The target is bacterial 4-oxalocrotonate tautomerase.

Target sequence: MPLVTLTLKRNRPAEERRAIADAVHAALVDSIGIPADDRFQVVSSQFDDVIYDPAYLGISRTDDLVMIQVHLSTGRSVAQKKALFAAIATNLGALGIRPEDVLVTLVEIARENWSFGHGLATYADVPPPHLAGAA

Starting binder: MSEKKAFKNLLKNFKIAIKFILKAYKKIKSDDDDDDDDLKEFAERRTENTIENLDRLLKNGKYSKKEKNALKNIKKFLKKLLKEIKKAR

Predicted structure:
């Protein structure tokens, strides 16, 4: 169950923002095997309030920057994470976003640190699907 | 299986990009909009970026002959569209 925030500096039409969100979700489905209906995303445009280093690590960034934060449960391999980064860049590239303008962070969440409602630690006693077979 | 779905999604994304570029092009052709220079710059940049990303896929990707032909056709269309956007005033 990933929780995704997408922060865009350049204001885009709502349909385009949705296409970007859809492309990121498809990358998650394809790379880390979440169900297609397992989707929580916030998309915002923050033209004046996105500050970035245009040259960090020698990577040239522009105002077309998309910052993507993915909160997901622990247990995915490095290979799965690499595949996710590549799939996101490829999918957004087809939408006309340069790979240099795609910044992704993963925040891994221990299962006891999720509450999906009712004030319960939902996964504390019932593991998430990708860990259920590993017990 | 997921490679076939991934290529199909890739084609869908290119079609979406073309839709937005064409929308911008139609607005540029209308002389009623004071934003035409900013819209033209955005449409050019978007089209150029999409072409560059296509070139990266064709150079580095593992695609069948049929898949390569589809990507090459999209590139050809985008190059023509970029030329038209640059001509618009």
């Amino acid at each position: 169950m990933p929780l995704v925030t997408l922060t865009l500096k350049r204001n885009r039409p709502a349909e385009e923002r949705r296409a970007i969100a859809d492309a990121v979700h498809a990358a998650l489905v394809d790379s880390i095997g979440i169900p297609a209906d397992d989707r929580f995303q916030v998309v915002s445009s923050q033209f004046d309030d996105v500050i970035y280093d245009p040259a960090y690590l020698g990577i040239s960034r522009t105002d077309d920057l998309v910052m993507i934060q993915v909160h997901l449960s622990t247990g995915r391999s490095v290979a799965q994470k690499k595949a996710l980064f590549a799939a996101i860049a490829t999918n957004l590239g087809a939408l006309g976003i340069r790979p240099e303008d795609v910044l992704v962070t993963l925040v891994e969440i221990a299962r006891e640190n999720w509450s999906f409602g009712h004030g319960l630690a939902t996964y504390a006693d019932v593991p998430p699907p990708h860990l259920a077979g590993a017990a | 299986m997921s490679e076939k779905k991934a290529f199909k999604n890739l084609l869908k994304n290119f079609k979406i990009a073309i839709k937005f570029i064409l929308k911008a092009y139609k607005k540029i052709k209308s002389d009623d909009d004071d934003d035409d220079d900013d819209l033209k710059e955005f449409a050019e940049r978007r089209t150029e970026n999409t072409i560059e990303n296509l070139d990266r896929l064709l150079k580095n990707g593992k695609y069948s002959k049929k898949e390569k032909n589809a990507l090459k056709n999209i590139k050809k269309f985008l190059k023509k569209l970029l030329k038209e956007i640059k001509k618009a005033r």

Every structure and effect described here comes from a computer prediction, not a measurement.

What happens if we change Asn49 to Gln in the binder's second helix? Asn49 hydrogen-bonds to the backbone of target Gly96 and rests against Gly96 and Arg98, both in a loop.

Result: The mutant is far less likely to bind, by the model, and finds no reliable placement. Gln keeps the amide but adds a carbon, which may overshoot the backbone.

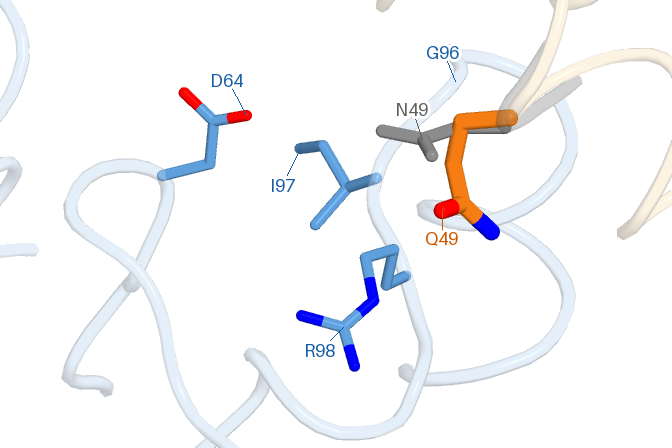
Asn49 to Gln near target Asp64, Gly96, Ile97 and Arg98, with the old side chain gray, the new one orange and target residues blue. Dashes in these pictures mark polar contacts in a single prediction; the discussion ignores those that don't recur across predictions.

In the binder's first helix, Phe20 lies against the target's helical Glu15 and Glu16. How does Phe20 to Asn fare?

Result: It scores below the working design, and its position on the target becomes uncertain. A small amide probably cannot cover the glutamates' carbon stems as the ring does.

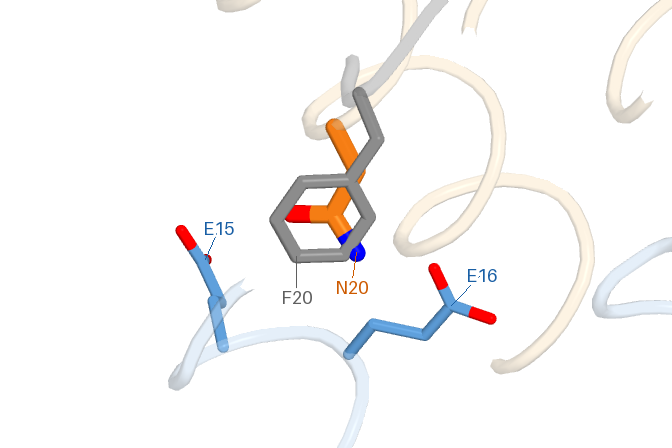
Phe20 to Asn, with target Glu15 and Glu16.

What about Asn49 to Glu, which puts a negative charge where the binder meets target Gly96 and Arg98?

Result: This is expected to be a much weaker binder, with no dependable pose. Glu could in principle pair with Arg98, but it shares Gln's extra length and cannot donate a hydrogen bond to a backbone carbonyl.

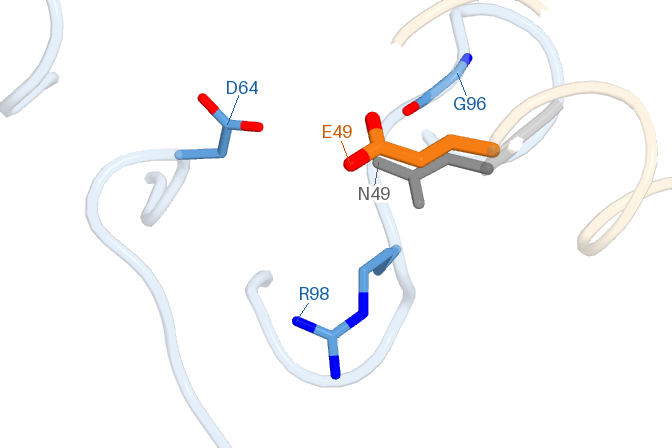
Asn49 to Glu beside target Asp64, Gly96 and Arg98.

Phe14, in the binder's first helix, leans on the target's helical Ala94. What does Phe14 to Tyr do?

Result: The mutant scores above the working design and replaces it. The ring still meets Ala94. Binder Thr50 gains hydrogen bonds to the backbone of target Ala94 and Gly96, and Phe20 reaches target Ala19, while Asn13 leaves target Leu95. The added hydroxyl has no evident partner, so the benefit may come from a shift in seating.

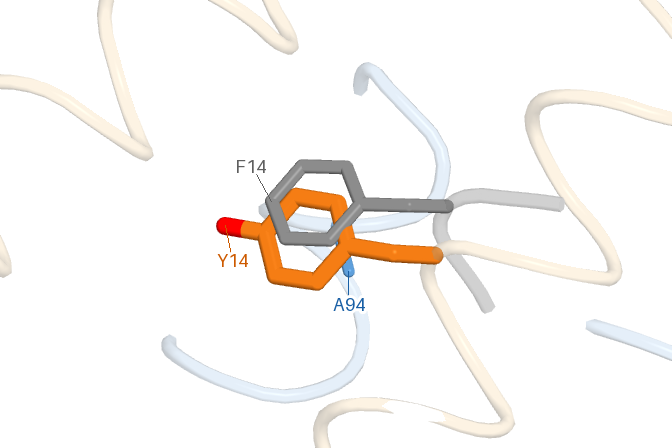
Phe14 to Tyr, with target Ala94.

Suppose we try Asn49 to Ala, trimming the side chain that bonds to target Gly96 and touches Arg98?

Result: The model finds binding far less likely and cannot place the binder with confidence. With both longer residues and a shorter one faring badly, the site seems to need Asn's particular reach and hydrogen bonding.

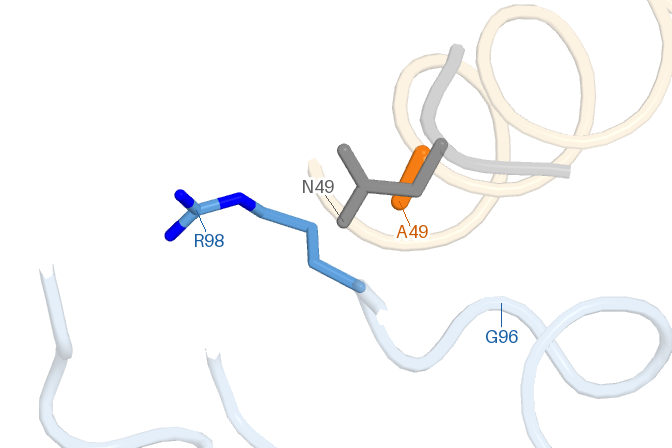
Asn49 to Ala near target Gly96 and Arg98.

Leu10, in the binder's first helix, only grazes target Thr90 and Ala94. Where does Leu10 to His lead?

Result: It scores far below the working design, without a trustworthy pose. Such light contacts do not explain this; perhaps a polar ring disturbs the packing of the binder's own helices.

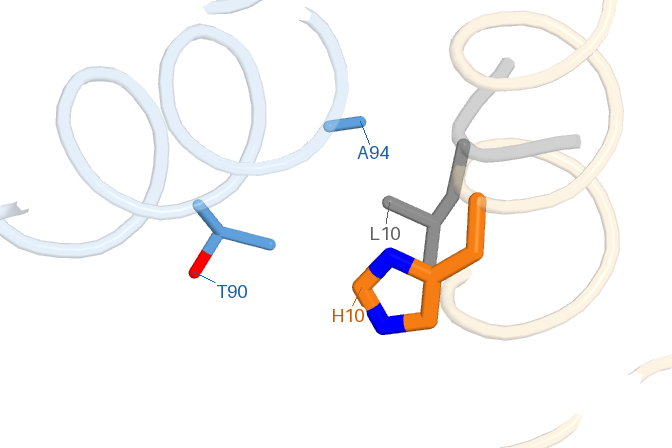
Leu10 to His, with target Thr90 and Ala94.

Thr50, in the binder's second helix, hydrogen-bonds to the backbone of target Ala94 and Gly96. What follows from Thr50 to Met?

Result: We get what is expected to be a stronger binder, and it becomes the working design. Met gives up those bonds and settles against Gly96. Binder Ala6, Leu10 and Asn13 pick up target Asp30, Thr90 and Leu95 respectively, while Ile16 leaves target Leu95 and Lys19 loses its salt bridge to target Glu15. A flexible nonpolar chain plausibly fits well over the surface that glycine leaves open.

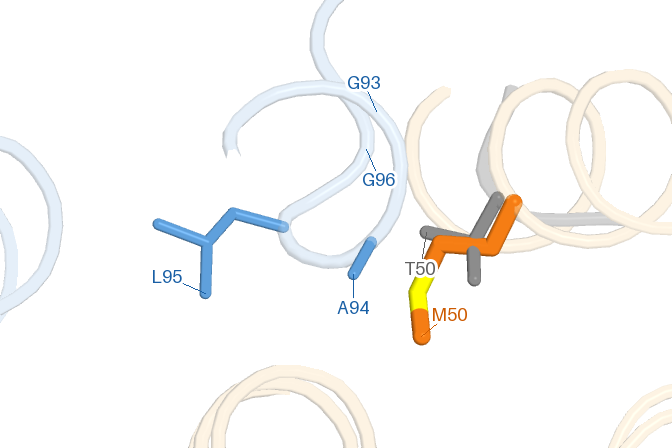
Thr50 to Met beside target Gly93, Ala94, Leu95 and Gly96.

How about Leu58 to Ile, at a second-helix position with no lasting hold on the target?

Result: The mutant scores level with the working design and is not kept. Ile makes no lasting contact either, so the interface presumably sees little difference.

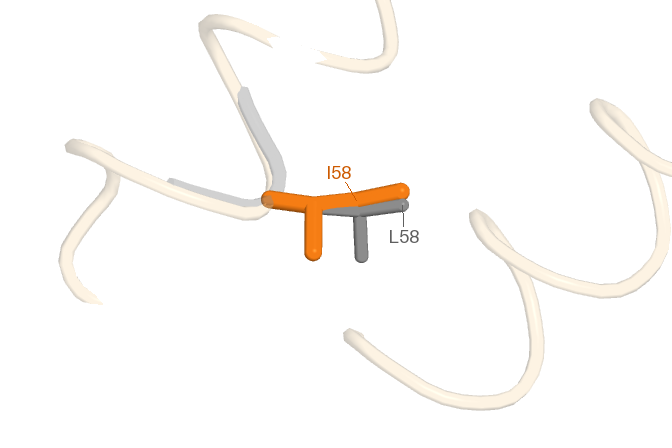
Leu58 to Ile, with no target residue near enough to draw.

Phe42, in the binder's second helix, rests on Arg10 in a target loop. What comes of Phe42 to His?

Result: Binding is about as likely as before, by the model, and Phe stays. His only brushes target Glu16, and binder Arg46 no longer sits near the like charge of target Arg12. That relief may offset the lost packing, or the packing may matter little.

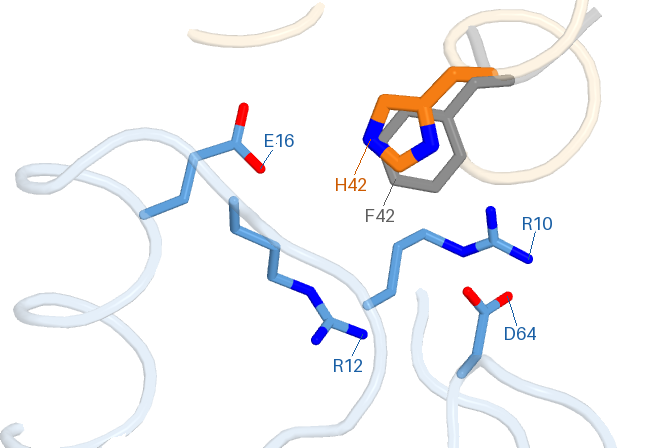
Phe42 to His among target Arg10, Arg12, Glu16 and Asp64.

Asn53, in the binder's second helix, touches target Gly93 and hydrogen-bonds to the backbone of Gly93 and Ile97. What does Asn53 to Trp bring?

Result: It scores about the same, so the working design stands. Trp bonds to the backbone of target Thr90 and covers Thr90, Gly93 and Pro99. Binder Ile16 and Phe42 gain target Leu95 and Arg12, but Ala6, Leu10 and Arg56 lose target Asp30, Thr90 and Pro99. The gains and losses appear to cancel.

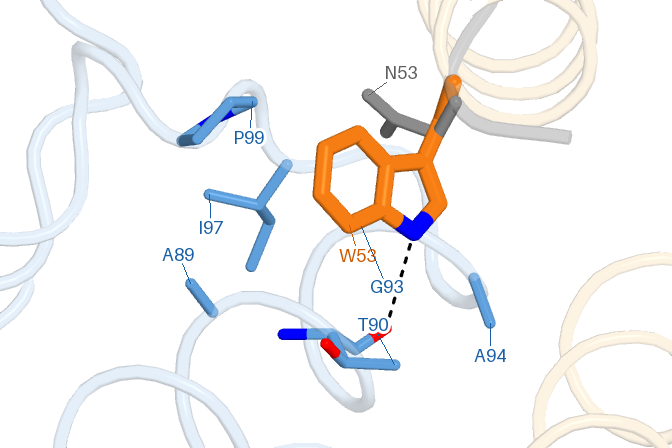
Asn53 to Trp, with target Ala89, Thr90, Gly93, Ala94, Ile97 and Pro99.

And Phe42 to Met, which swaps the ring lying on target Arg10 for a flexible chain?

Result: The mutant is expected to bind about equally well and is set aside. Met holds no consistent contact, and binder Arg46 loses its hydrogen bond to the backbone of target Leu95. Taken with His, this suggests the ring contributes little.

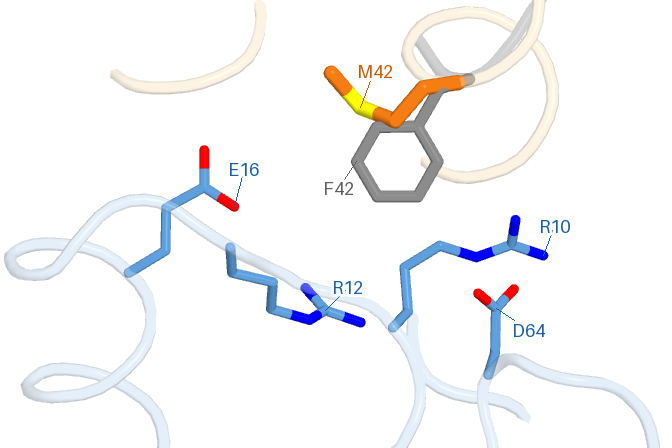
Phe42 to Met among target Arg10, Arg12, Glu16 and Asp64.

Ala6, early in the binder's first helix, sits against the target's helical Asp30. What is the effect of Ala6 to Phe?

Result: This substitution scores far below the working design. The ring lies on target Ala87 and Thr90 instead, and binder Ile16 regains target Leu95. The new contacts do not account for the drop, though the bulk may strain a close approach.

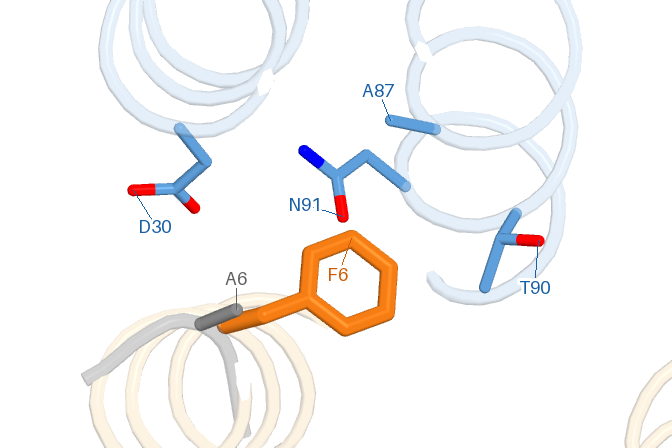
Ala6 to Phe near target Asp30, Ala87, Thr90 and Asn91.

Arg46, in the binder's second helix, forms a salt bridge with target Glu16 and a hydrogen bond to the Leu95 backbone, while lying near the positive Arg12. What if we make it Arg46 to Leu?

Result: A much weaker binder is expected, and no convincing pose emerges. Leu removes the repulsion but can form neither polar interaction, and a greasy side chain probably suits this charged patch poorly.

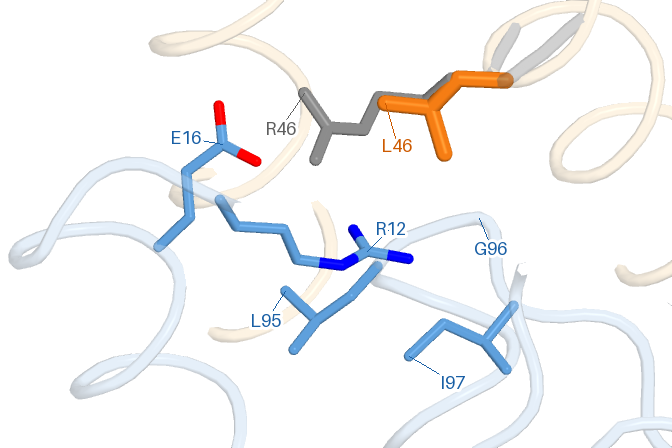
Arg46 to Leu, laid onto the earlier design's pose, with target Arg12, Glu16, Leu95, Gly96 and Ile97.

Asn9, in the binder's first helix, hydrogen-bonds to target Asp30. How does the model treat Asn9 to Glu?

Result: The two score alike, and Asn is retained. Glu rests on target Ala26, and binder Ala6 also parts from Asp30. The acid may simply turn away from a like charge at little cost.

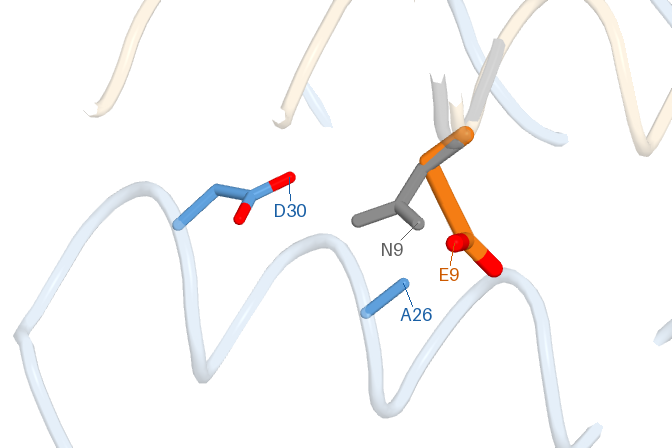
Asn9 to Glu, with target Ala26 and Asp30.

Asn13, also in the first helix, touches the target's helical Leu95. What changes with Asn13 to Ile?

Result: The mutant is more likely to bind, by the model, and takes over as the working design. Ile nestles among target Ala23, Asn91, Ala94 and Leu95, although binder Arg46 loses its bond to the Leu95 backbone. This largely nonpolar patch probably prefers a branched hydrocarbon to an amide.

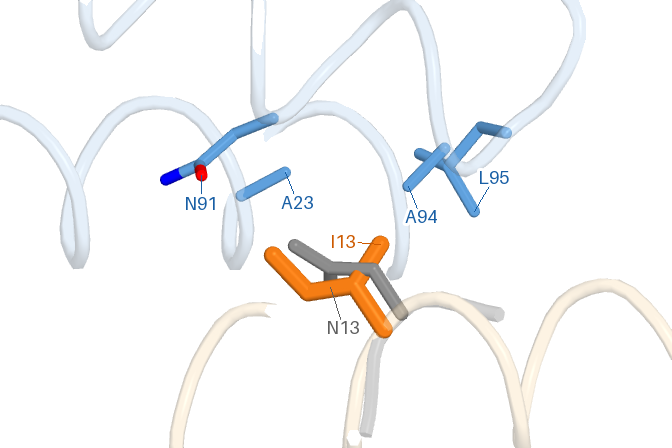
Asn13 to Ile among target Ala23, Asn91, Ala94 and Leu95.

Arg45, in the binder's second helix, pairs with Asp64 in a target loop but lies near the positive Arg10. How does Arg45 to Tyr compare?

Result: It scores on a par with the working design, which remains unchanged. Tyr only skims target Thr62, Asp64, Arg98 and Asp101. Binder Arg46 leaves target Glu16, pairs with Asp64 near Arg10, and bonds to the Gly96 backbone, apparently standing in for its neighbor.

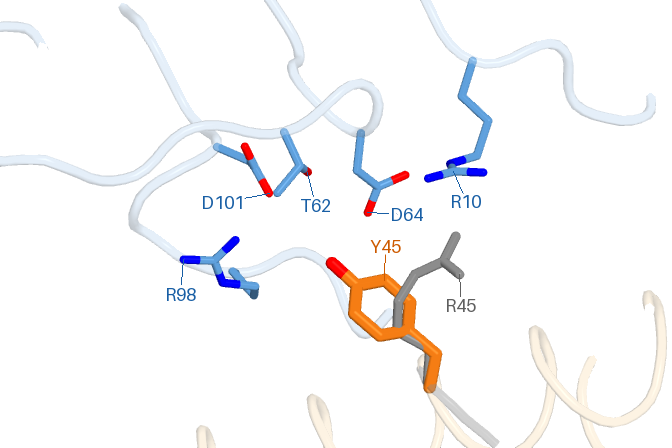
Arg45 to Tyr, with target Arg10, Thr62, Asp64, Arg98 and Asp101.

The best design overall carries Phe14 to Tyr, Thr50 to Met and Asn13 to Ile. It scores far above the starting binder, and its predicted interface is confident.

Final binder: MSEKKAFKNLLKIYKIAIKFILKAYKKIKSDDDDDDDDLKEFAERRTENMIENLDRLLKNGKYSKKEKNALKNIKKFLKKLLKEIKKAR

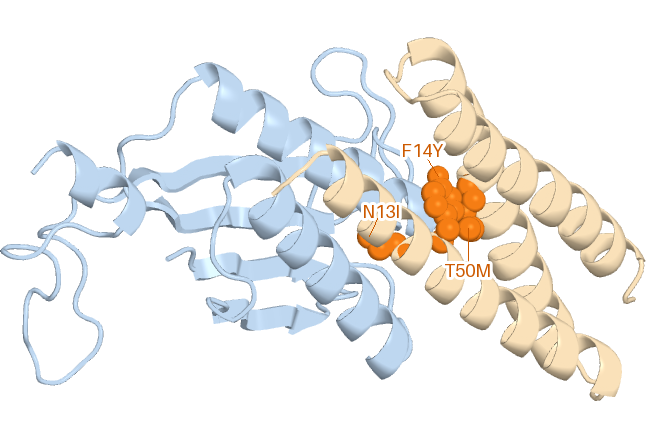
The final complex, with the target pale blue, the binder pale orange and the side chains that differ from the start as orange spheres.

So what does this target want? The predictions favor nonpolar cover around target Ala94, Leu95 and Gly96, supplied by binder Ile13, Tyr14, Ala17 and Met50, with Phe20 lying across target Glu15, Glu16 and Ala19. Beside that cover, they favor a short amide, binder Asn49, for the Gly96 backbone, and a long positive side chain, Arg46, that can reach target Glu16 or Asp64.

Binder positions 9, 42, 45, 53 and 58 tolerate the substitutions tried, without gain. The predictions argue against lengthening or trimming Asn49, putting Leu at 46, placing polar residues such as His at 10 or Asn at 20, and replacing the small Ala6 with a bulky ring.